A nanobody against a PKD domain-containing protein from Fibrella

The starting design was a nanobody of 122 residues, modelled with its CDR2, its CDR3 and one face of its framework lying against a PKD domain-containing protein from Fibrella.

Target sequence: MKTLLLSCILTALLGCESFTLERRSFANCIPPSATIGATITRLQADLFLQNPSADIRSVSWDFGDSRALPQTGVRTAYSYDKAGTYLIKATLTNSCSQTALATRSITVNN

Starting nanobody: QVQLVESGGGSVQAGGSLRLSCAASGSTFSINVMGWYRQAPGKQRELVAAIYSDGFTLYADFVKGRFTISRDNAKNTVYLQMNSLKPEDTAVYYCKASEDDFFLGDTADDYWGQGTQVTVSS

The predicted pose of the binder on its target:
Amino acid sequence: MKTLLLSCILTALLGCESFTLERRSFANCIPPSATIGATITRLQADLFLQNPSADIRSVSWDFGDSRALPQTGVRTAYSYDKAGTYLIKATLTNSCSQTALATRSITVNN
Amino acid sequence: QVQLVESGGGSVQAGGSLRLSCAASGSTFSINVMGWYRQAPGKQRELVAAIYSDGFTLYADFVKGRFTISRDNAKNTVYLQMNSLKPEDTAVYYCKASEDDFFLGDTADDYWGQGTQVTVSS
Repeated sequence: MKTLLLSCILTALLGCESFTLERRSFANCIPPSATIGATITRLQADLFLQNPSADIRSVSWDFGDSRALPQTGVRTAYSYDKAGTYLIKATLTNSCSQTALATRSITVNN
Repeated sequence: QVQLVESGGGSVQAGGSLRLSCAASGSTFSINVMGWYRQAPGKQRELVAAIYSDGFTLYADFVKGRFTISRDNAKNTVYLQMNSLKPEDTAVYYCKASEDDFFLGDTADDYWGQGTQVTVSS
């Protein structure tokens, strides 16, 4: 079947995928890492990544508040309805689908 | 399409300085973030610094204040001022531009330059 020899996509699930992975500048997957930066203004937290590793494809933010929906991005913001201490979690995912968790406790005030 | 052209690489003694430039041309209106990665022989490519169109910056931990990224939005050009250079900074430095606001990693919306060599001798 000569069609199996046509283009790298047709090398039976393996050739193109292996070739594609080998062309990525991050072929040896290293778990993602970063720390959480925060700027607090009264009840608002402005959150951002610090010192990120090279390969992070997504960040999902958990504000430690059960009424909040997760947010994505290298930076985000959230306004709490009550003063208190909250545990911020950032779930980092790299291009190899490896994940890591960064955390930070913050305190917001009235 | 976007093309990236790096310049400013070269050889310098430890403790010296270099300034890298990366000029973007083509369909640049959609570029949200630009920055630099580097790759030394036998090592993985790693983030150095990134700067967003609004001035927000990211730096890798190893930079420790030695490098400063800046941009000129009118020229679609970013600069990397590299001070206090060390032999371990020896690498090919790649400019990267992205339409995605994440910048990190390598996605279909990313553009890469050809790389410029930086060599720091002791």

Residues are numbered sequentially along each chain, without an antibody numbering scheme. In the binder's CDR2, D54 formed a salt bridge with target R75, F56 lay against target F48 and R75, and L58 rested on target P52. In CDR3, F102 covered target S58, V59, G73 and V74, while L104 met target P52 and I56. The framework added contacts with target S25, F26, N28, N51 and P52. All structures and outcomes described here were computed, and none was measured in the laboratory.

The first variant carried L58D, which replaced the CDR2 leucine resting on target P52. Its predicted effect was to weaken binding greatly relative to the starting design. No reliable pose was obtained, so the contacts of the aspartate could not be described. A plausible explanation was that a short, charged side chain made a poor substitute for leucine against the nonpolar proline ring.

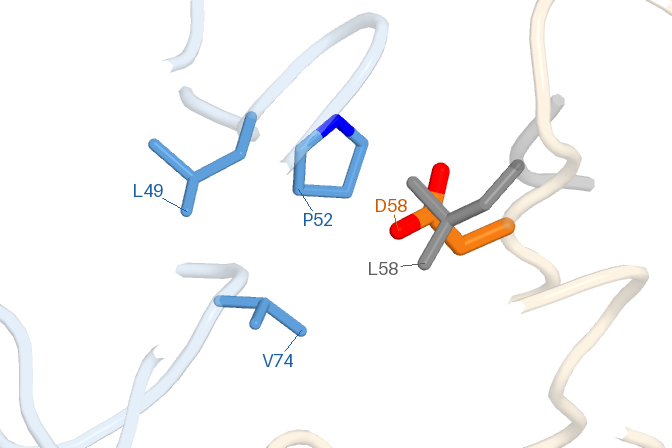
Binder mutation L58D beside target L49, P52 and V74, with the old side chain in gray, the new one in orange and target residues in blue. Dashes in these pictures mark polar contacts in a single prediction; the text goes by what most predictions agree on, which may be fewer bonds.

G105S added a small polar side chain in CDR3, where the glycine had only grazed target F26, A54 and I56. Compared with the starting design, the variant was predicted to be about equivalent, and it was not kept. The serine brushed target R57, and the nanobody shifted. Binder E46 met target A54, binder L47 formed a backbone hydrogen bond with that same alanine, and binder L58 reached target L49, while binder L47 and L104 left target P52. These gains and losses may have roughly cancelled.

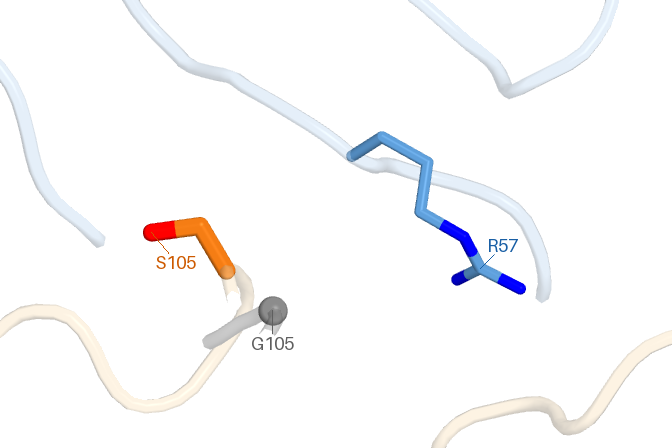
G105S near target R57, with the old binder superimposed on the new pose.

The next variant combined F56D, F102W and G105R. The two phenylalanines had covered the target patches around F48 and V59, respectively, whereas the glycine had made little contact. The combination was classed as strongly lowering predicted affinity, and it could not be placed on the target with confidence. Loss of an aromatic contact or crowding by the larger CDR3 side chains could have been responsible, but their effects could not be separated.

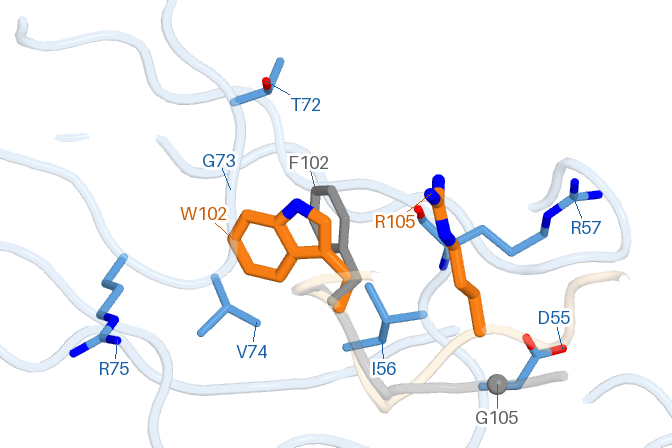
F102W and G105R superimposed on the earlier pose, with target residues including I56, R57, G73 and V74.

L58T exchanged the leucine on target P52 for a smaller, branched residue bearing a hydroxyl group. Taken alone, this mutation was expected to give much looser binding than the starting design, and it yielded no dependable pose. Since threonine is neutral, charge alone was unlikely to explain the sensitivity of this position. The loss of leucine's length and nonpolar surface fitted both substitutions.

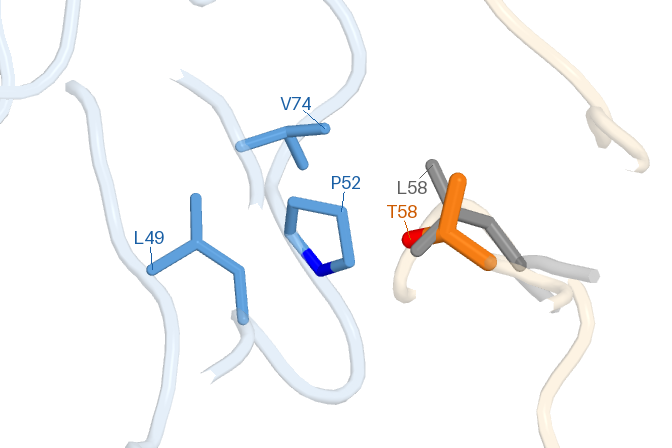
L58T beside target L49, P52 and V74.

Y52G, F56I and G105A were then introduced together. Binder Y52 had lightly touched target V74 and R75, F56 had lain on target F48 and R75, and G105 had skimmed the surface near target A54. Their computed effect was a large weakening of binding, with no credible arrangement of the complex. Removing two aromatic rings from CDR2 may have left too little surface against the target, although no single mutation could be blamed.

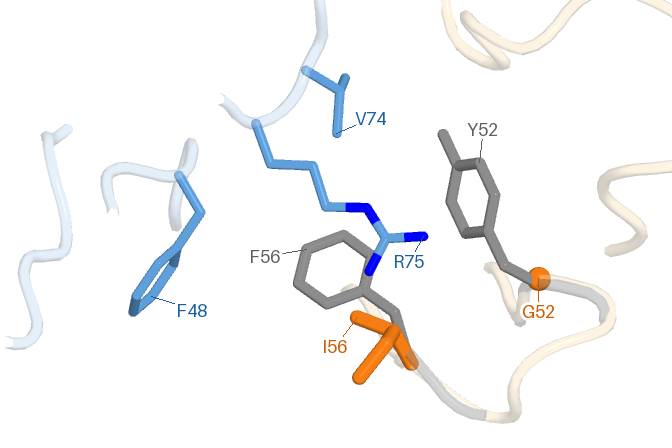
F56I and Y52G superimposed on the earlier pose, beside target F48, V74 and R75.

Another variant altered the same positions with Y52F, F56K and G105S, again changing two marginal contacts and the ring that lay on target F48 and R75. Against the starting design, its predicted binding was far worse, and its position was uncertain. G105S had been tolerated alone and Y52F removed only a hydroxyl group, so suspicion fell on the lysine, which would bring a positive charge close to target R75.

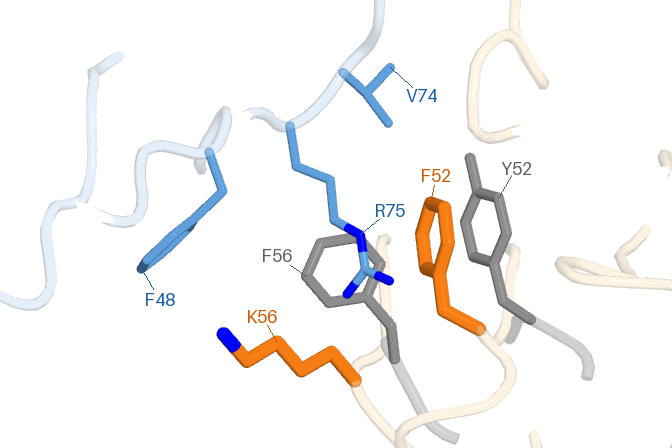
F56K and Y52F beside target F48, V74 and R75.

Y59D replaced a CDR2 tyrosine that made only glancing contact with target N51 and P52. It was predicted to enhance affinity and became the best design so far. Binder D59 formed a backbone-to-backbone hydrogen bond with target N51, and binder D61 gained a hydrogen bond to the same residue. Because D59 bonded through its main chain, the benefit may have come from a better seating of this segment rather than from a direct interaction of its carboxylate.

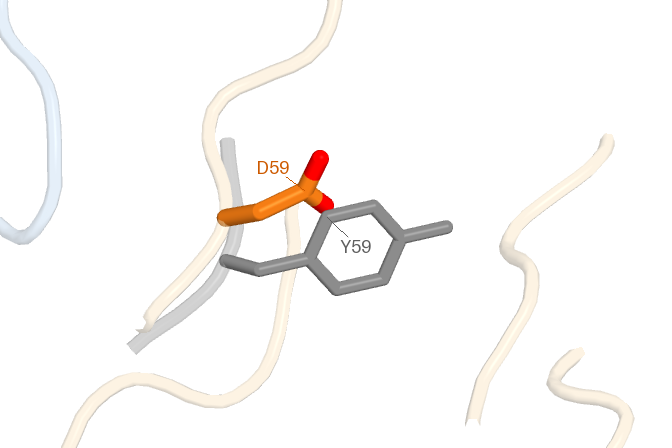
Y59D in the binder, with no target residue near enough to be drawn.

With Y59D retained, L58V shortened the neighbouring leucine, which in this design only brushed target L49. The variant was expected to bind less tightly than the best design so far. Valine did settle against target P52, so the contacts alone did not explain the decline. Together with the aspartate and threonine results, it suggested that the position favored both nonpolar character and the particular shape of leucine.

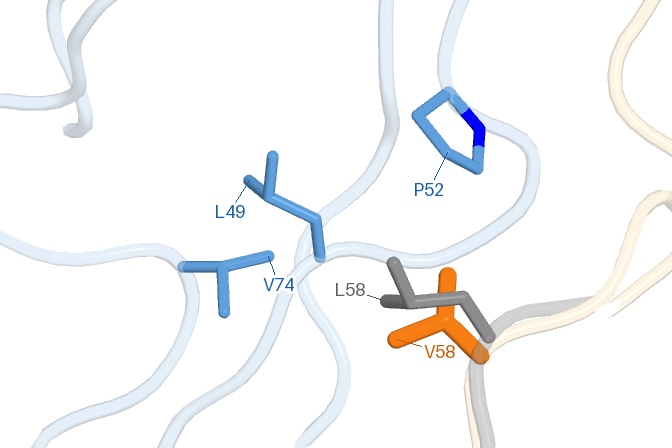
L58V beside target L49, P52 and V74.

F56K was next made by itself, replacing the ring on target F48 and R75. Its modelled effect was to weaken binding severely, and no trustworthy pose emerged. This mutation was therefore sufficient for a large loss. Phenylalanine can lie against both an aromatic ring and the flat end of an arginine, whereas lysine probably gave up that packing and added charge repulsion.

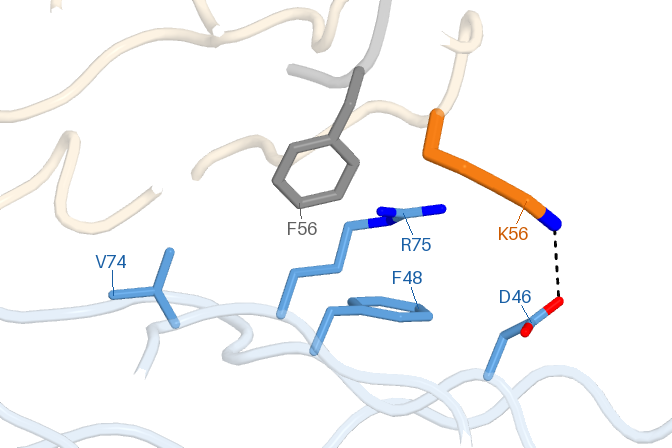
F56K beside target D46, F48, V74 and R75.

The same F56K mutation was also combined with S53I and D59Y. Binder S53 had no consistent target contact, and D59 had supplied the backbone bond to target N51. Relative to the best design so far, the prediction was far worse, and the complex was poorly defined. As F56K alone could account for this, the variant revealed little about the other two mutations.

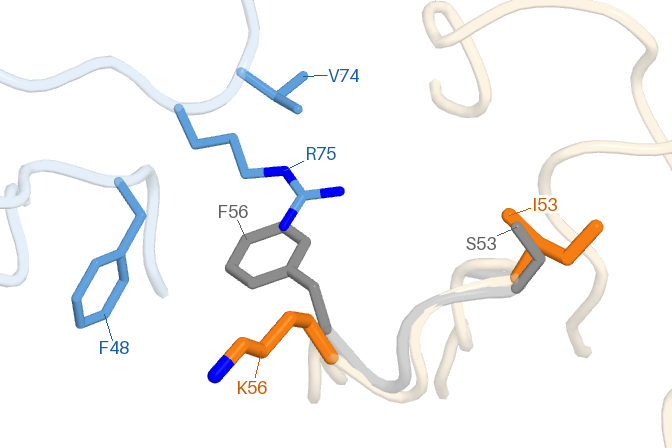
F56K and S53I superimposed on the earlier pose, beside target F48, V74 and R75.

D54R reversed the charge of the CDR2 aspartate that formed a salt bridge with target R75. The variant was classed as sharply lowering predicted affinity, and its contacts could not be reliably assigned. The likely reason was that an attractive ion pair had been exchanged for two arginines in close proximity.

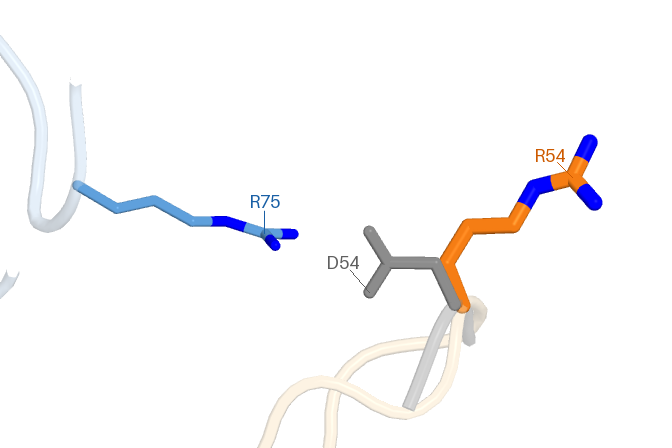
D54R superimposed on the earlier pose, beside target R75.

D59I put a branched, nonpolar residue in place of the aspartate whose backbone bonded to target N51. On its own, it was expected to loosen binding relative to the best design so far. The isoleucine only grazed target N51, although binder Q44 gained a hydrogen bond to the backbone of target N28 and binder L58 reached target V74. These additions apparently did not compensate for the lost bond in this pose.

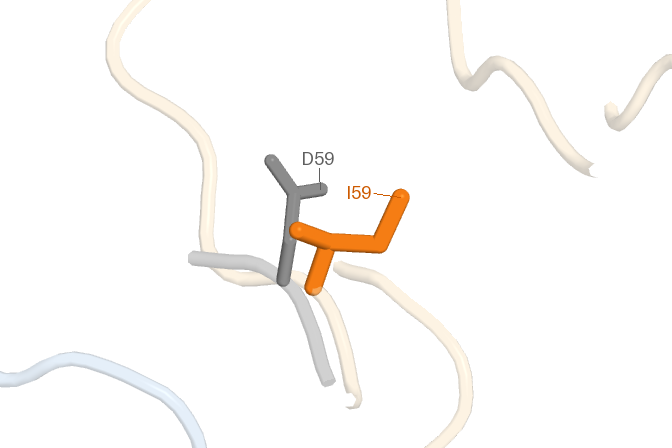
D59I in the binder, with no target residue close enough to be shown.

F102D placed a small acidic residue in CDR3, where the phenylalanine now spanned target R57, S58, V59, G73 and V74. Its predicted effect was to strengthen binding greatly, and it was carried forward alongside Y59D. The aspartate lay against only target G73, and the nanobody moved. Binder E46 met target A54, binder L47 made a backbone-to-backbone hydrogen bond with it, and binder Y52 reached target V74. Meanwhile, binder Y37, Q44 and R45 lost their packing against target A54, I30 and F26, respectively. Removing the bulky ring may have allowed a better overall fit, and a negative charge may have suited a target surface flanked by R57 and R75. The new contacts with A54 were probably not the whole explanation, since G105S had produced them without a gain.

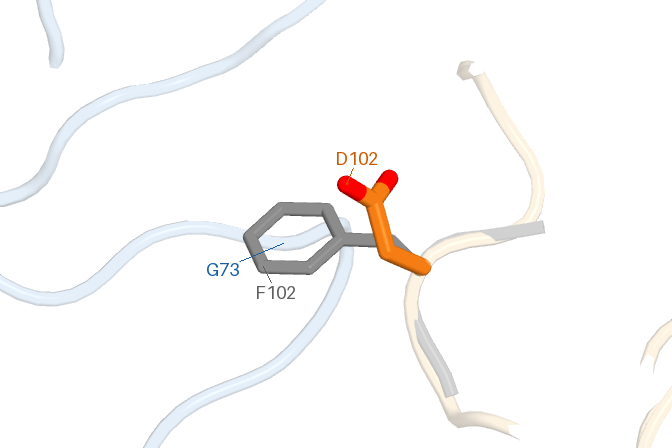
F102D beside target G73, with the old binder superimposed on the new pose.

T107S removed a methyl group from a CDR3 residue that had no persistent contact with the target. Compared with the best design so far, the variant was computed to be about equivalent and was not retained. The serine likewise found no steady partner, consistent with a conservative change outside the interface.

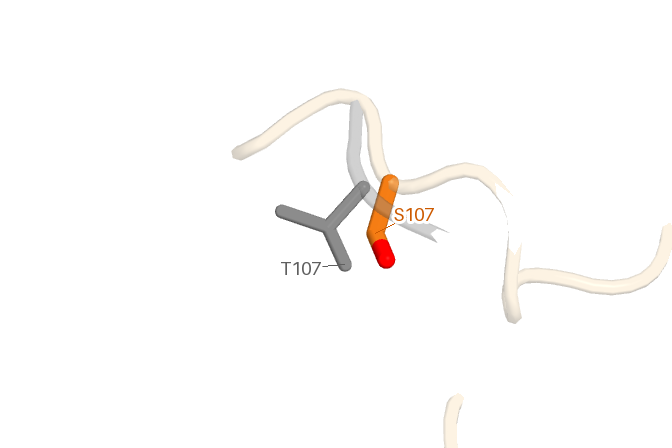
T107S in the binder, with no target residue within drawing range.

D54W, F56K and D102T together changed the salt bridge to target R75, the ring lying on target F48, V74 and R75, and the contact with target G73. This variant fell among those predicted to lower affinity greatly, and it had no well-defined pose. Both CDR2 positions had already proved sensitive to single mutations, so nothing could be concluded about threonine at binder position 102.

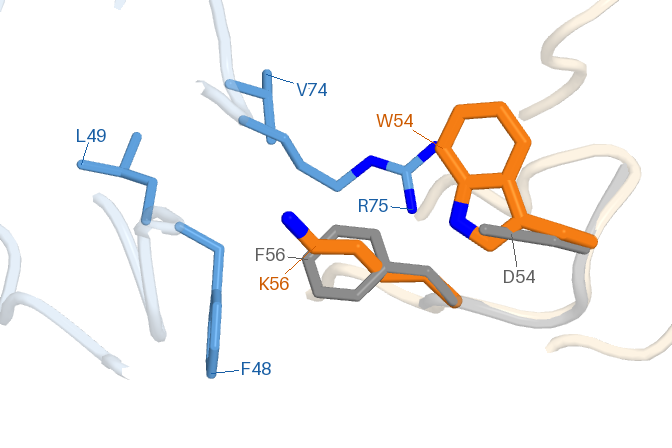
F56K and D54W superimposed on the earlier pose, beside target F48, L49, V74 and R75.

S53I, D59Y and G105S were also tested together. Binder S53 had no stable contact, D59 only brushed target N51 and P52 in the shifted pose, and G105 grazed target R57. The variant was expected to bind more tightly than the best design so far, and it took that design's place. Each new residue made much the same contacts as its predecessor, while binder Y52 and L104 lost their packing against target V74 and R57, respectively. The contacts thus did not explain the gain, and no mutation could be credited individually. The return of tyrosine may have been tolerated because the backbone bond at binder position 59 had already disappeared.

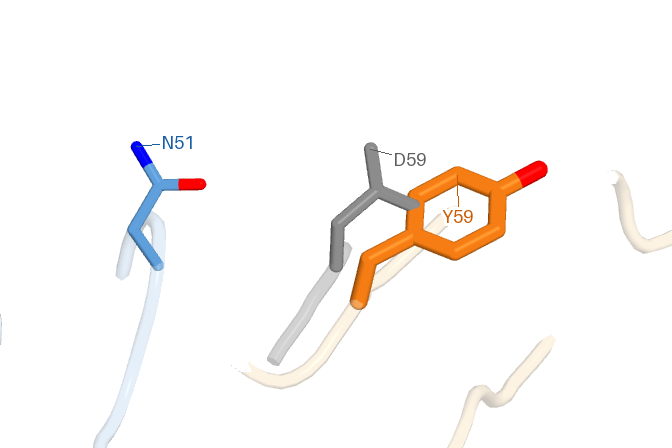
D59Y beside target N51.

This variant was the best design overall, with predicted binding far better than at the start. Since position 59 had reverted to tyrosine, it differed from the starting nanobody only by S53I, F102D and G105S.

Final nanobody: QVQLVESGGGSVQAGGSLRLSCAASGSTFSINVMGWYRQAPGKQRELVAAIYIDGFTLYADFVKGRFTISRDNAKNTVYLQMNSLKPEDTAVYYCKASEDDDFLSDTADDYWGQGTQVTVSS

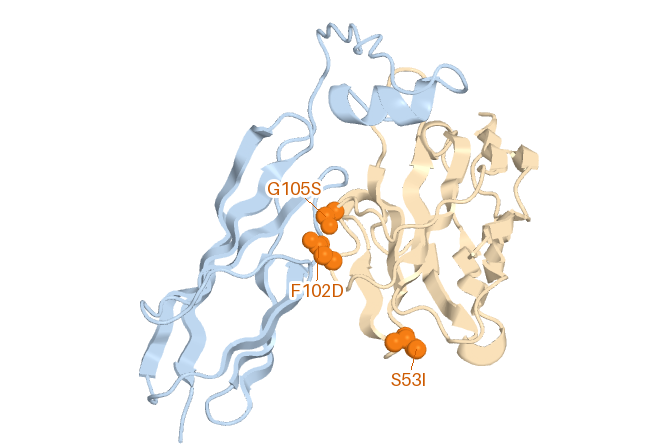
The whole final complex, with the target in pale blue, the binder in pale orange and the side chains introduced by S53I, F102D and G105S as orange spheres.

Taken together, the predictions favored a binder that surrounded target R75 with acidic and aromatic side chains. In the confidently modelled final complex, binder D54 and D101 formed salt bridges with that arginine, Y52 lay against it, and F56 covered it along with target F48 and V74. Leucines supplied the adjoining nonpolar contacts, with binder L58 on target L49, P52 and V74, and binder L104 on target I56 and V74. The framework held the target loop from N51 to A54, including backbone bonds from binder L47 to target A54 and from binder D61 to target P52. Binder Q44, R45 and D106 added polar links to target S95, R57 and K2, respectively, although these positions were never varied.

For this target, the predictions therefore favored keeping aspartate at binder position 54, phenylalanine at 56 and leucine at 58, with a small acidic residue in place of the ring at 102. They disfavored a positive charge at 54 or 56 and a shorter or polar residue at 58. Serine was tolerated at 105 and 107, while the preference at 59 appeared to depend on the pose and would need to be reassessed whenever the nanobody shifted.